Scientist: A tryptophan on one of the target's strands stands out at this site. The target is a lactococcin 972 family bacteriocin from Bacillus, and the binder is a 92-residue minibinder.

The target sequence is: MKRTKKVVSALSLAAMLSMGGLSAYASGDEGPQSGEVNYDLHPINQVLEWAGGGWWEHWIDGIYSNYSKYEHNNRTHSTYVGTLIGSKSSGWVRPGAPAEASIKPTPTGNTAKWNTQ

The starting binder is: SSEAERRRREKDAIIARLQPEFERKINAILERLRRDVSPAERIRLARRLKRLWSKIEASPKGVEALRLFLALADSTPSSDVDAFIDRVEGIL

Here is the predicted structure of the unmutated complex.
């Protein structure tokens, strides 16, 4: 598990120096990031939050939809929804376009995820 | 012009450096709202915060607005979030 991730700003090293100084390097050097919710562990529906430099909307609507939308203006990005028996991905989309995915939920085992490149 | 582009890149670099703290403060606000206001009200305010960020990114005064946001976000109770957003937008 690494570090945290970053969602929470794991530092281990993305927080590195540029050639001139640590703070400059740390602020300008970020790699790909990702985050995930597992609704078995976090049953409270989270509707819209800031994640990984973008805005992530995700929710489950009863037995009808497990939905995820991720918008990022600066990186190629994607979103994904998963269930016990299937999954759906938005594919990679370019900065400025929304990534969206939806699938019918299962009784348990539902997830949603966002990623940047 | 290339000077305007350079100033915009400098602003964008500063905003990028402050973005992790912005992320933490936004999520703290949204967590307080989840406890303190209805789901519909939380969504409305989250959408206002999302628009505020877009305005911050676009404005030549974005760094100033972001610094005010970061300074006051933790002390802003859920009932004041609308007024807080108005105050930060007033810089832009």

How do they meet?

Colleague: Every structure and outcome here is a computed prediction, with no binding measurements behind it. That tryptophan is target W50, and binder Q19, F22, E23 and W53 gather around it. From the binder's first helix, E23 hydrogen-bonds to it and N27 to its backbone, while I26 touches target W55 and L30 touches target E49. From the second helix, A46 meets target L48, and K50 lies against target W55 while forming a salt bridge with target E71. Each mutant is compared with the parent, the best binder so far.

Scientist: Is E23H with A46Q likely to hurt the interaction?

Colleague: Yes, it is predicted to hurt. The mutant cannot be placed reliably, so its contacts are unknown. Histidine may lose the hydrogen bonds to target W50 and the G52 backbone, or glutamine may crowd target L48.

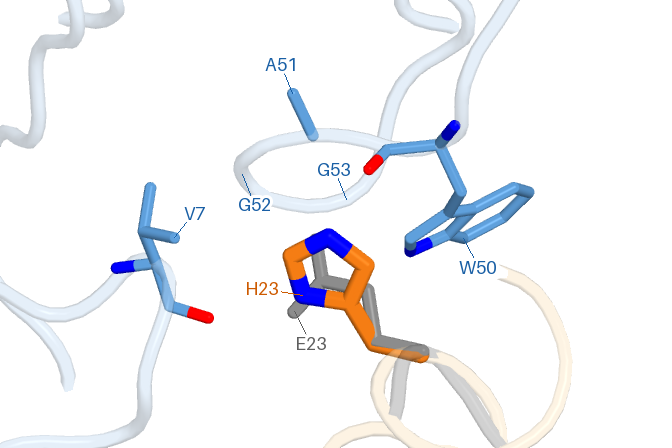
E23H overlaid on the parent's pose, with the old side chain gray, the new one orange, and target residues including W50 and G52 blue. These views use one predicted model apiece and draw its polar contacts as dashes; some don't hold up in repeat predictions, and the text doesn't count them.

Scientist: Does W53V make this a better binder?

Colleague: No, it is predicted to be about the same. This second-helix position trades target W50 for W55, and binder Q19 loses its contact with W50. The smaller valine may recover enough nonpolar contact to compensate. The parent stays.

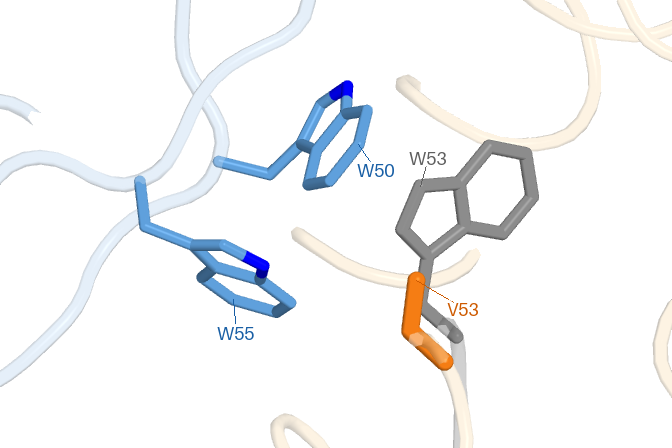
W53V beside target W50 and W55.

Scientist: Would I43R be preferred over the parent?

Colleague: No, the parent is predicted to bind better. Binder I43, on the second helix, has no consistent target contact, and the arginine mutant has no dependable placement, so the contacts don't explain the loss.

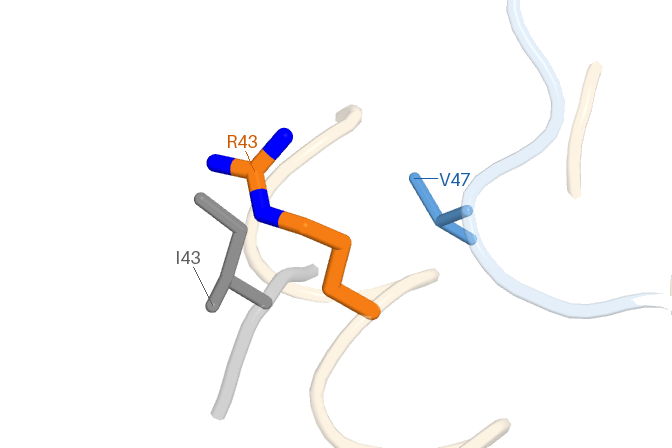
I43R beside target V47.

Scientist: Is Q19I likely to hurt binding?

Colleague: No, it is predicted to help greatly, and this mutant becomes the parent. Both side chains reach target W50 from the first helix, but nonpolar isoleucine plausibly suits the indole ring better than a polar amide. The binder shifts, bringing its K50 against target L48, while its E23 and N27 give up hydrogen bonds to the target backbone.

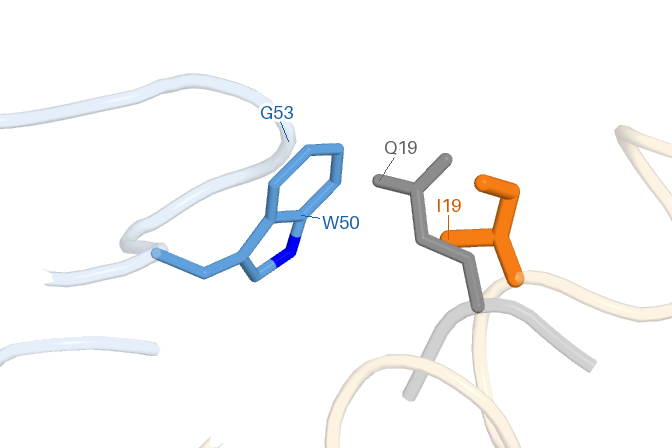
Q19I with target W50 and G53.

Scientist: Do I26V and K50Q make it a better binder?

Colleague: No, a far worse one in the prediction, with no reliable arrangement. In the parent, I26 touches target W50 and W55, and K50 touches target L48 and W55 and pairs with E71, despite target K69 nearby. Valine shortens one side chain and glutamine uncharges the other; either could matter.

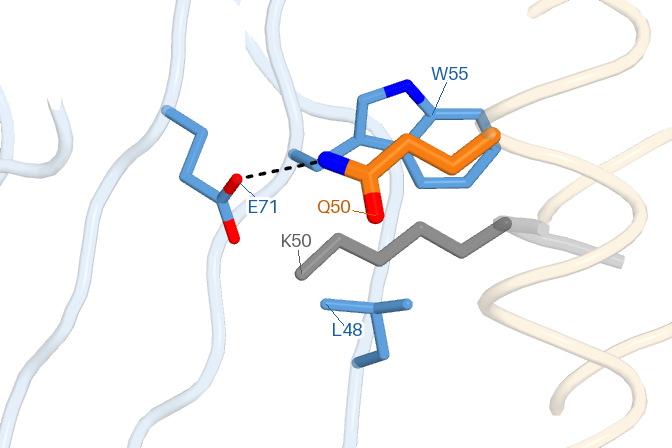
K50Q with target L48, W55 and E71.

Scientist: Would a mutant with L49W, K50I and E57S be preferred?

Colleague: No, the parent is expected to bind far better. Along its second helix, L49 grazes target W55, K50 pairs with target E71, and E57 hydrogen-bonds to target N73. Isoleucine cannot keep that salt bridge, but the mutant's position is uncertain and no one mutation can be blamed.

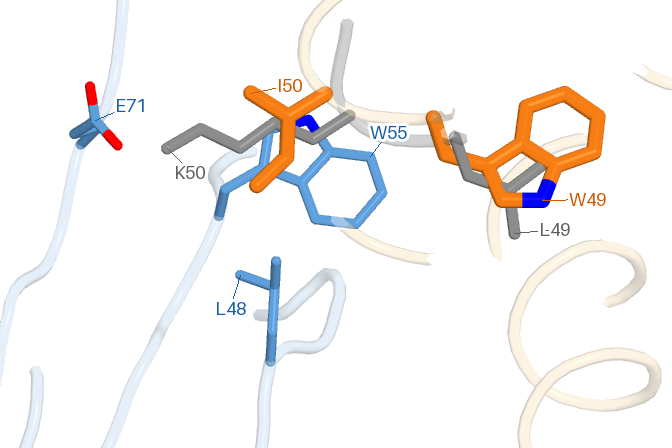
K50I and L49W on the parent's pose, near target L48, W55 and E71.

Scientist: Are E23Y, A46W and W53L together likely to hurt?

Colleague: Yes, the predicted loss is large, and no clear binding mode emerges. Binder E23 and W53 both meet target W50 in the parent, and A46 sits against target L48. Tryptophan may be too bulky for alanine's place, though this mutant doesn't separate the effects.

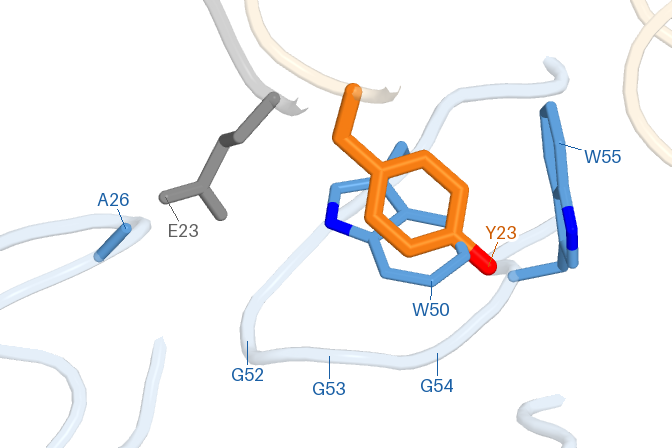
E23Y on the parent's pose, near target W50, G53 and W55.

Scientist: Does E23R with R34K improve the binder?

Colleague: No, it is modelled as far worse, with no trustworthy contacts. Arginine reverses the charge of a side chain that hydrogen-bonds to target W50, and lysine replaces the first-helix arginine resting on target I44. Either contact might be disturbed.

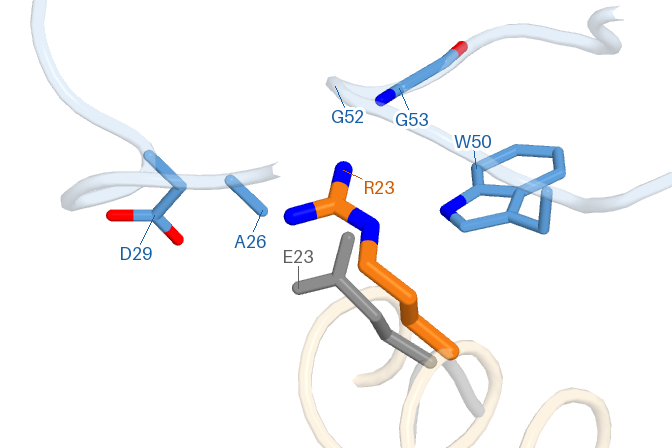
E23R on the parent's pose, near target D29, W50 and G52.

Scientist: Would E23P with L49Y engage the target better than the parent?

Colleague: No, the parent is predicted to bind far better. Proline touches target W50 and W55 but loses the hydrogen bond, and tyrosine finds no lasting partner where leucine brushes W55. The binder moves, and its I19, F22 and I26 all leave target W50. Proline may distort the first helix, since it lacks a backbone NH.

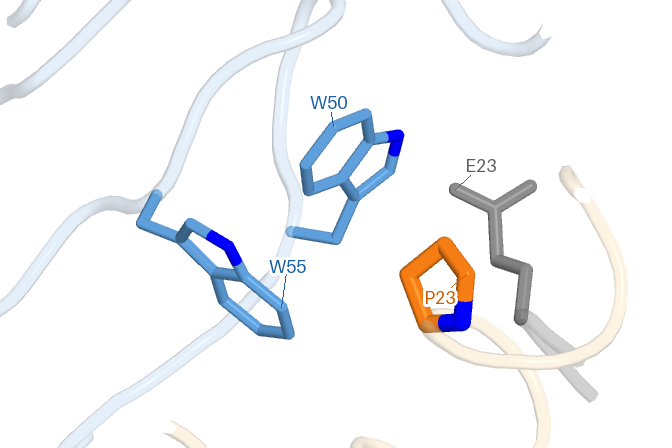
E23P with target W50 and W55, the parent overlaid on the new pose.

Scientist: Is R47L likely to weaken the interaction?

Colleague: Yes, the prediction is much weaker. Binder R47, on the second helix, lies against target L48 and forms a salt bridge with target E57. Leucine keeps only the L48 contact, suggesting that the charge matters. The binder also shifts, separating its I26 from target W55 and its R34 from target I44.

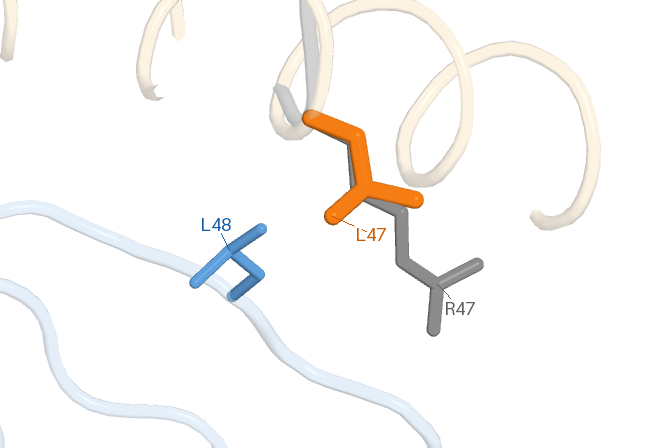
R47L with target L48, the parent overlaid on the new pose.

Scientist: Do N27M, R34N and K50W make a better binder?

Colleague: No, a far worse one by prediction, and its placement is unresolved. Binder N27 only skims target W50 in the parent, whereas R34 rests on target I44 and K50 pairs with target E71. Removing those long, positive side chains is a plausible cause.

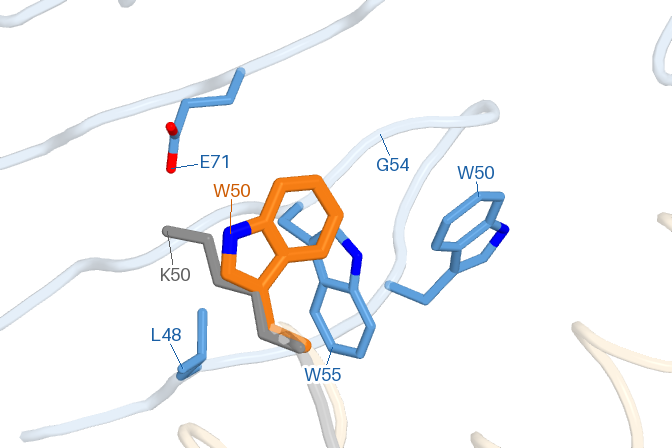
K50W on the parent's pose, near target L48, W55 and E71.

Scientist: Would W53A alone be preferred?

Colleague: No, the parent's computed binding is far better. Binder W53 now spans target W50 and W55, and the alanine mutant has no convincing fit. With these neighbors, trimming the ring to a methyl group may leave a gap that nothing fills.

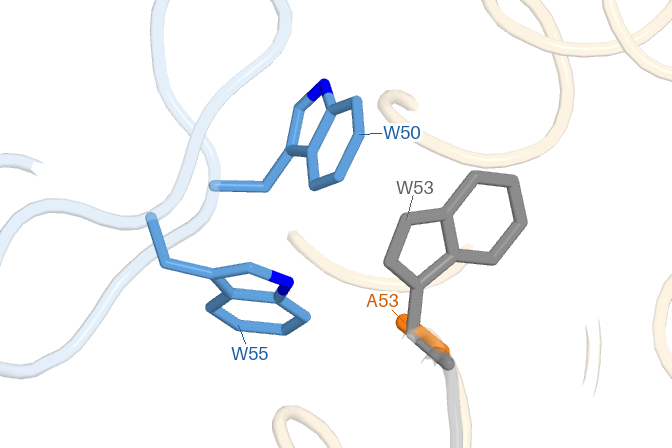
W53A on the parent's pose, beside target W50 and W55.

Scientist: Is combining I26G, R42Y and W53A likely to hurt?

Colleague: No, it is actually predicted to help, and all three mutations enter the parent. On the second helix, R42 hydrogen-bonds to the backbone of target Q46; tyrosine instead lies along target Q46 and L48 and bonds to the L48 backbone. Binder G26 and A53 both lose target W55, with A53 still touching W50 and G26 hardly doing so. The binder shifts so that its N27 and L30 meet target W50, N27 regaining its backbone hydrogen bond, while I19 lets go. Smaller side chains may permit this new seating, which could explain why W53A is tolerated here, but the credit belongs to the set.

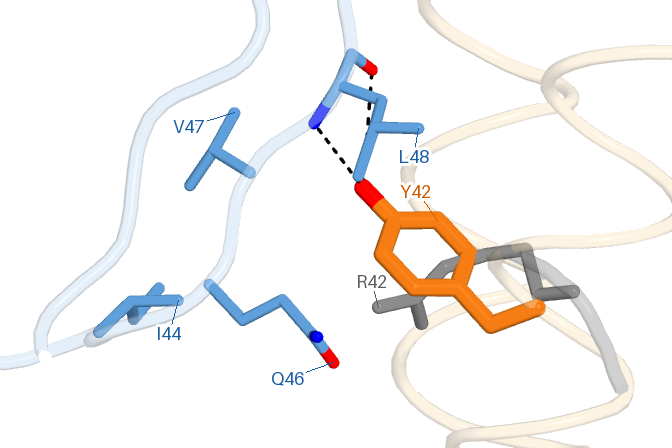
R42Y with target I44, Q46, V47 and L48.

Scientist: Does L30I with K50G make it better?

Colleague: No, it is predicted to be worse. Isoleucine keeps target W50 and W55 but loses E49. Glycine scarcely reaches the tryptophans and cannot pair with target E71, and binder Y42 slips off target Q46. The missing lysine may be the cost, though the mutations aren't separated.

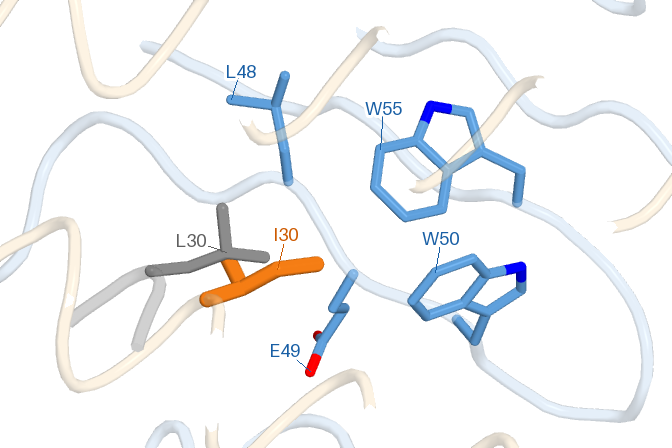
L30I with target L48, E49, W50 and W55.

Scientist: Would P20K be preferred over the parent?

Colleague: No, neither is predicted to bind better, so the parent stays. The first-helix proline has no regular partner, while lysine touches target A26 and forms a salt bridge with target E30. Binder I15 and I19 also shift onto target Y25 and A26. These added contacts bring no evident gain.

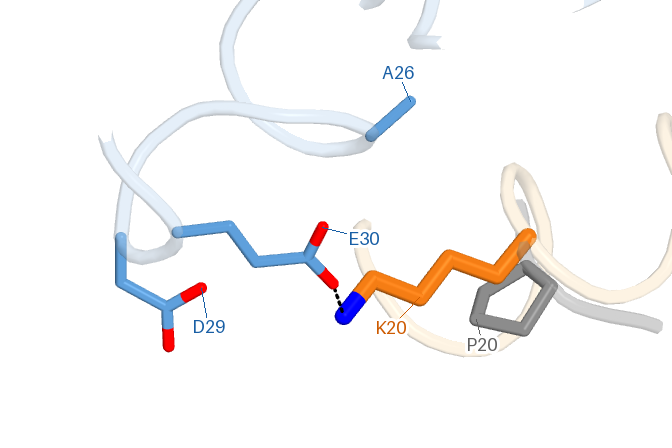
P20K with target A26, D29 and E30, the parent overlaid on the new pose.

Scientist: Are A16Q and E23Y likely to harm the interaction?

Colleague: No, they are expected to help, and this mutant becomes the parent. Position 16 on the first helix loses a faint contact with target Y25. With the binder shifted, Y23 keeps glutamate's contact with target W50 and adds G53. An aromatic ring may fit well between a tryptophan and a glycine, although neither mutation appears alone. The earlier E23Y mutant has different companion mutations and a different parent.

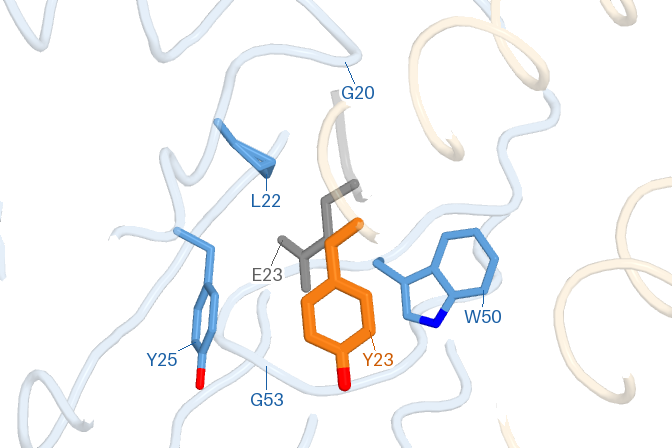
E23Y with target Y25, W50 and G53.

Scientist: Do P20L, R24I and L30Y give a better binder?

Colleague: No, a far worse one as modelled. Binder positions 20 and 24 lose target Y25, which R24 only grazes anyway. Y30 keeps target W50 and W55, adding E49 and a hydrogen bond to W50, but the binder sits in a different orientation. Perhaps the larger ring doesn't fit the parent's arrangement.

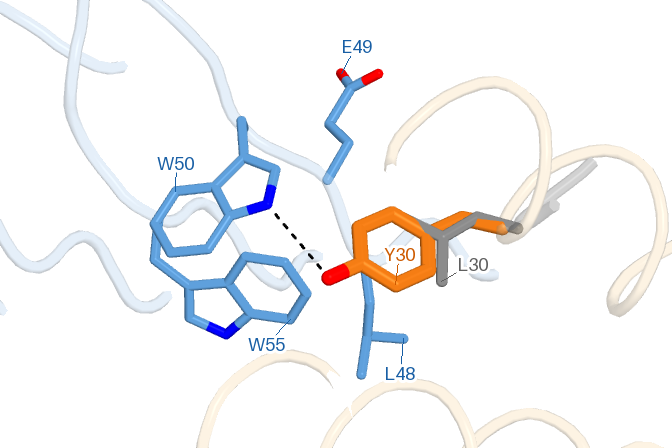
L30Y with target E49, W50 and W55, the parent overlaid on the new pose.

Scientist: Would E31S with R47K be preferred?

Colleague: No, predicted binding is about equal, and the parent stays. Neither side chain at binder position 31 holds a target contact. Lysine preserves arginine's salt bridge with target E57 and touches target L48 as binder I43 leaves it. Considering R47L too, positive charge seems to be what this position needs.

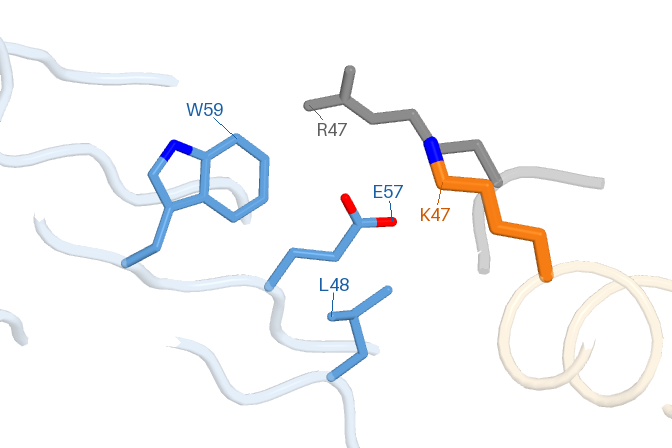
R47K with target L48, E57 and W59.

Scientist: Is R47H with K50V likely to hurt?

Colleague: Yes, severely, according to the prediction. The binder shifts, histidine just brushes target L48, and valine keeps the contact with target W55. The salt bridges to target E57 and E71 both disappear, which probably explains the loss: valine is uncharged and histidine mostly so.

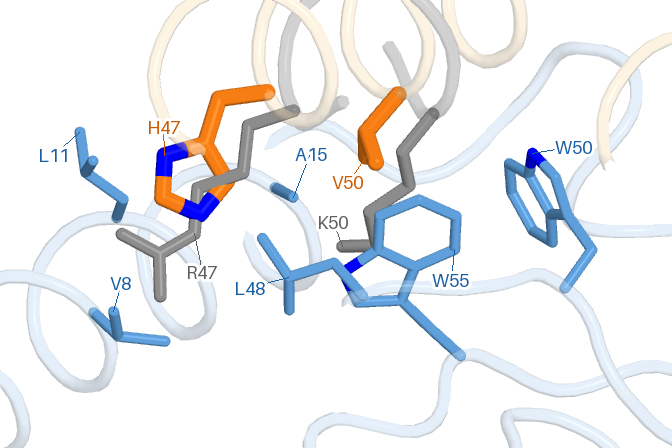
K50V and R47H with target L48, W50 and W55, the parent overlaid on the new pose.

Scientist: Which design is best overall?

Colleague: The one carrying A16Q, Q19I, E23Y, I26G, R42Y and W53A. It is predicted to bind far better than the start, with a confidently modelled interface.

Its sequence is: SSEAERRRREKDAIIQRLIPEFYRKGNAILERLRRDVSPAEYIRLARRLKRLASKIEASPKGVEALRLFLALADSTPSSDVDAFIDRVEGIL

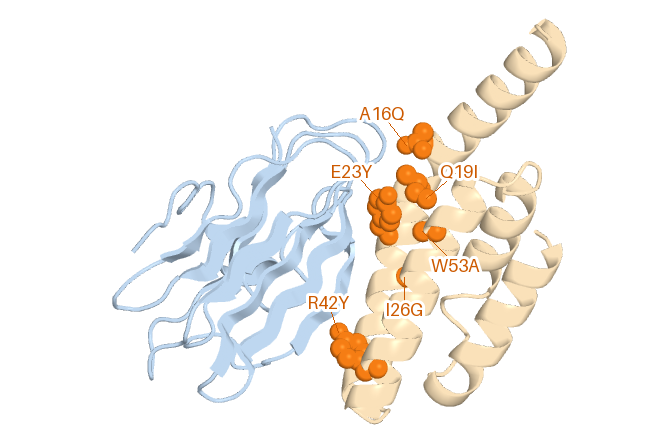
The whole final complex, with the target pale blue, the binder pale orange, and side chains that differ from the start as orange spheres.

Scientist: What does this target want from a binder?

Colleague: The predictions favor nonpolar and aromatic cover for target W50 and W55. Binder F22, Y23, L30 and L49 surround W50, N27 hydrogen-bonds to its backbone, and a small A46 fits against target L48 and W55. Isoleucine is favored over glutamine at binder position 19 where it faces W50, although that contact is absent from the final design.

Along the strand from target Q46 to L48, binder Y42 supplies a ring and a backbone hydrogen bond, with nonpolar I43 beside it. Binder P20 and R34 reach the target's loop residues Y25 and I44.

They also favor long, positive side chains opposite the target's glutamates: arginine or lysine at binder position 47 for E57, and lysine at 50 for E71. Every mutant lacking K50 fares worse, though each carries other mutations.

They argue against removing those charges and, less surely, against proline at binder position 23 or added bulk at 30, 46 and 49. Alanine at 53 is disfavored alone but favored together with G26 and Y42, so those mutations are best kept as a set.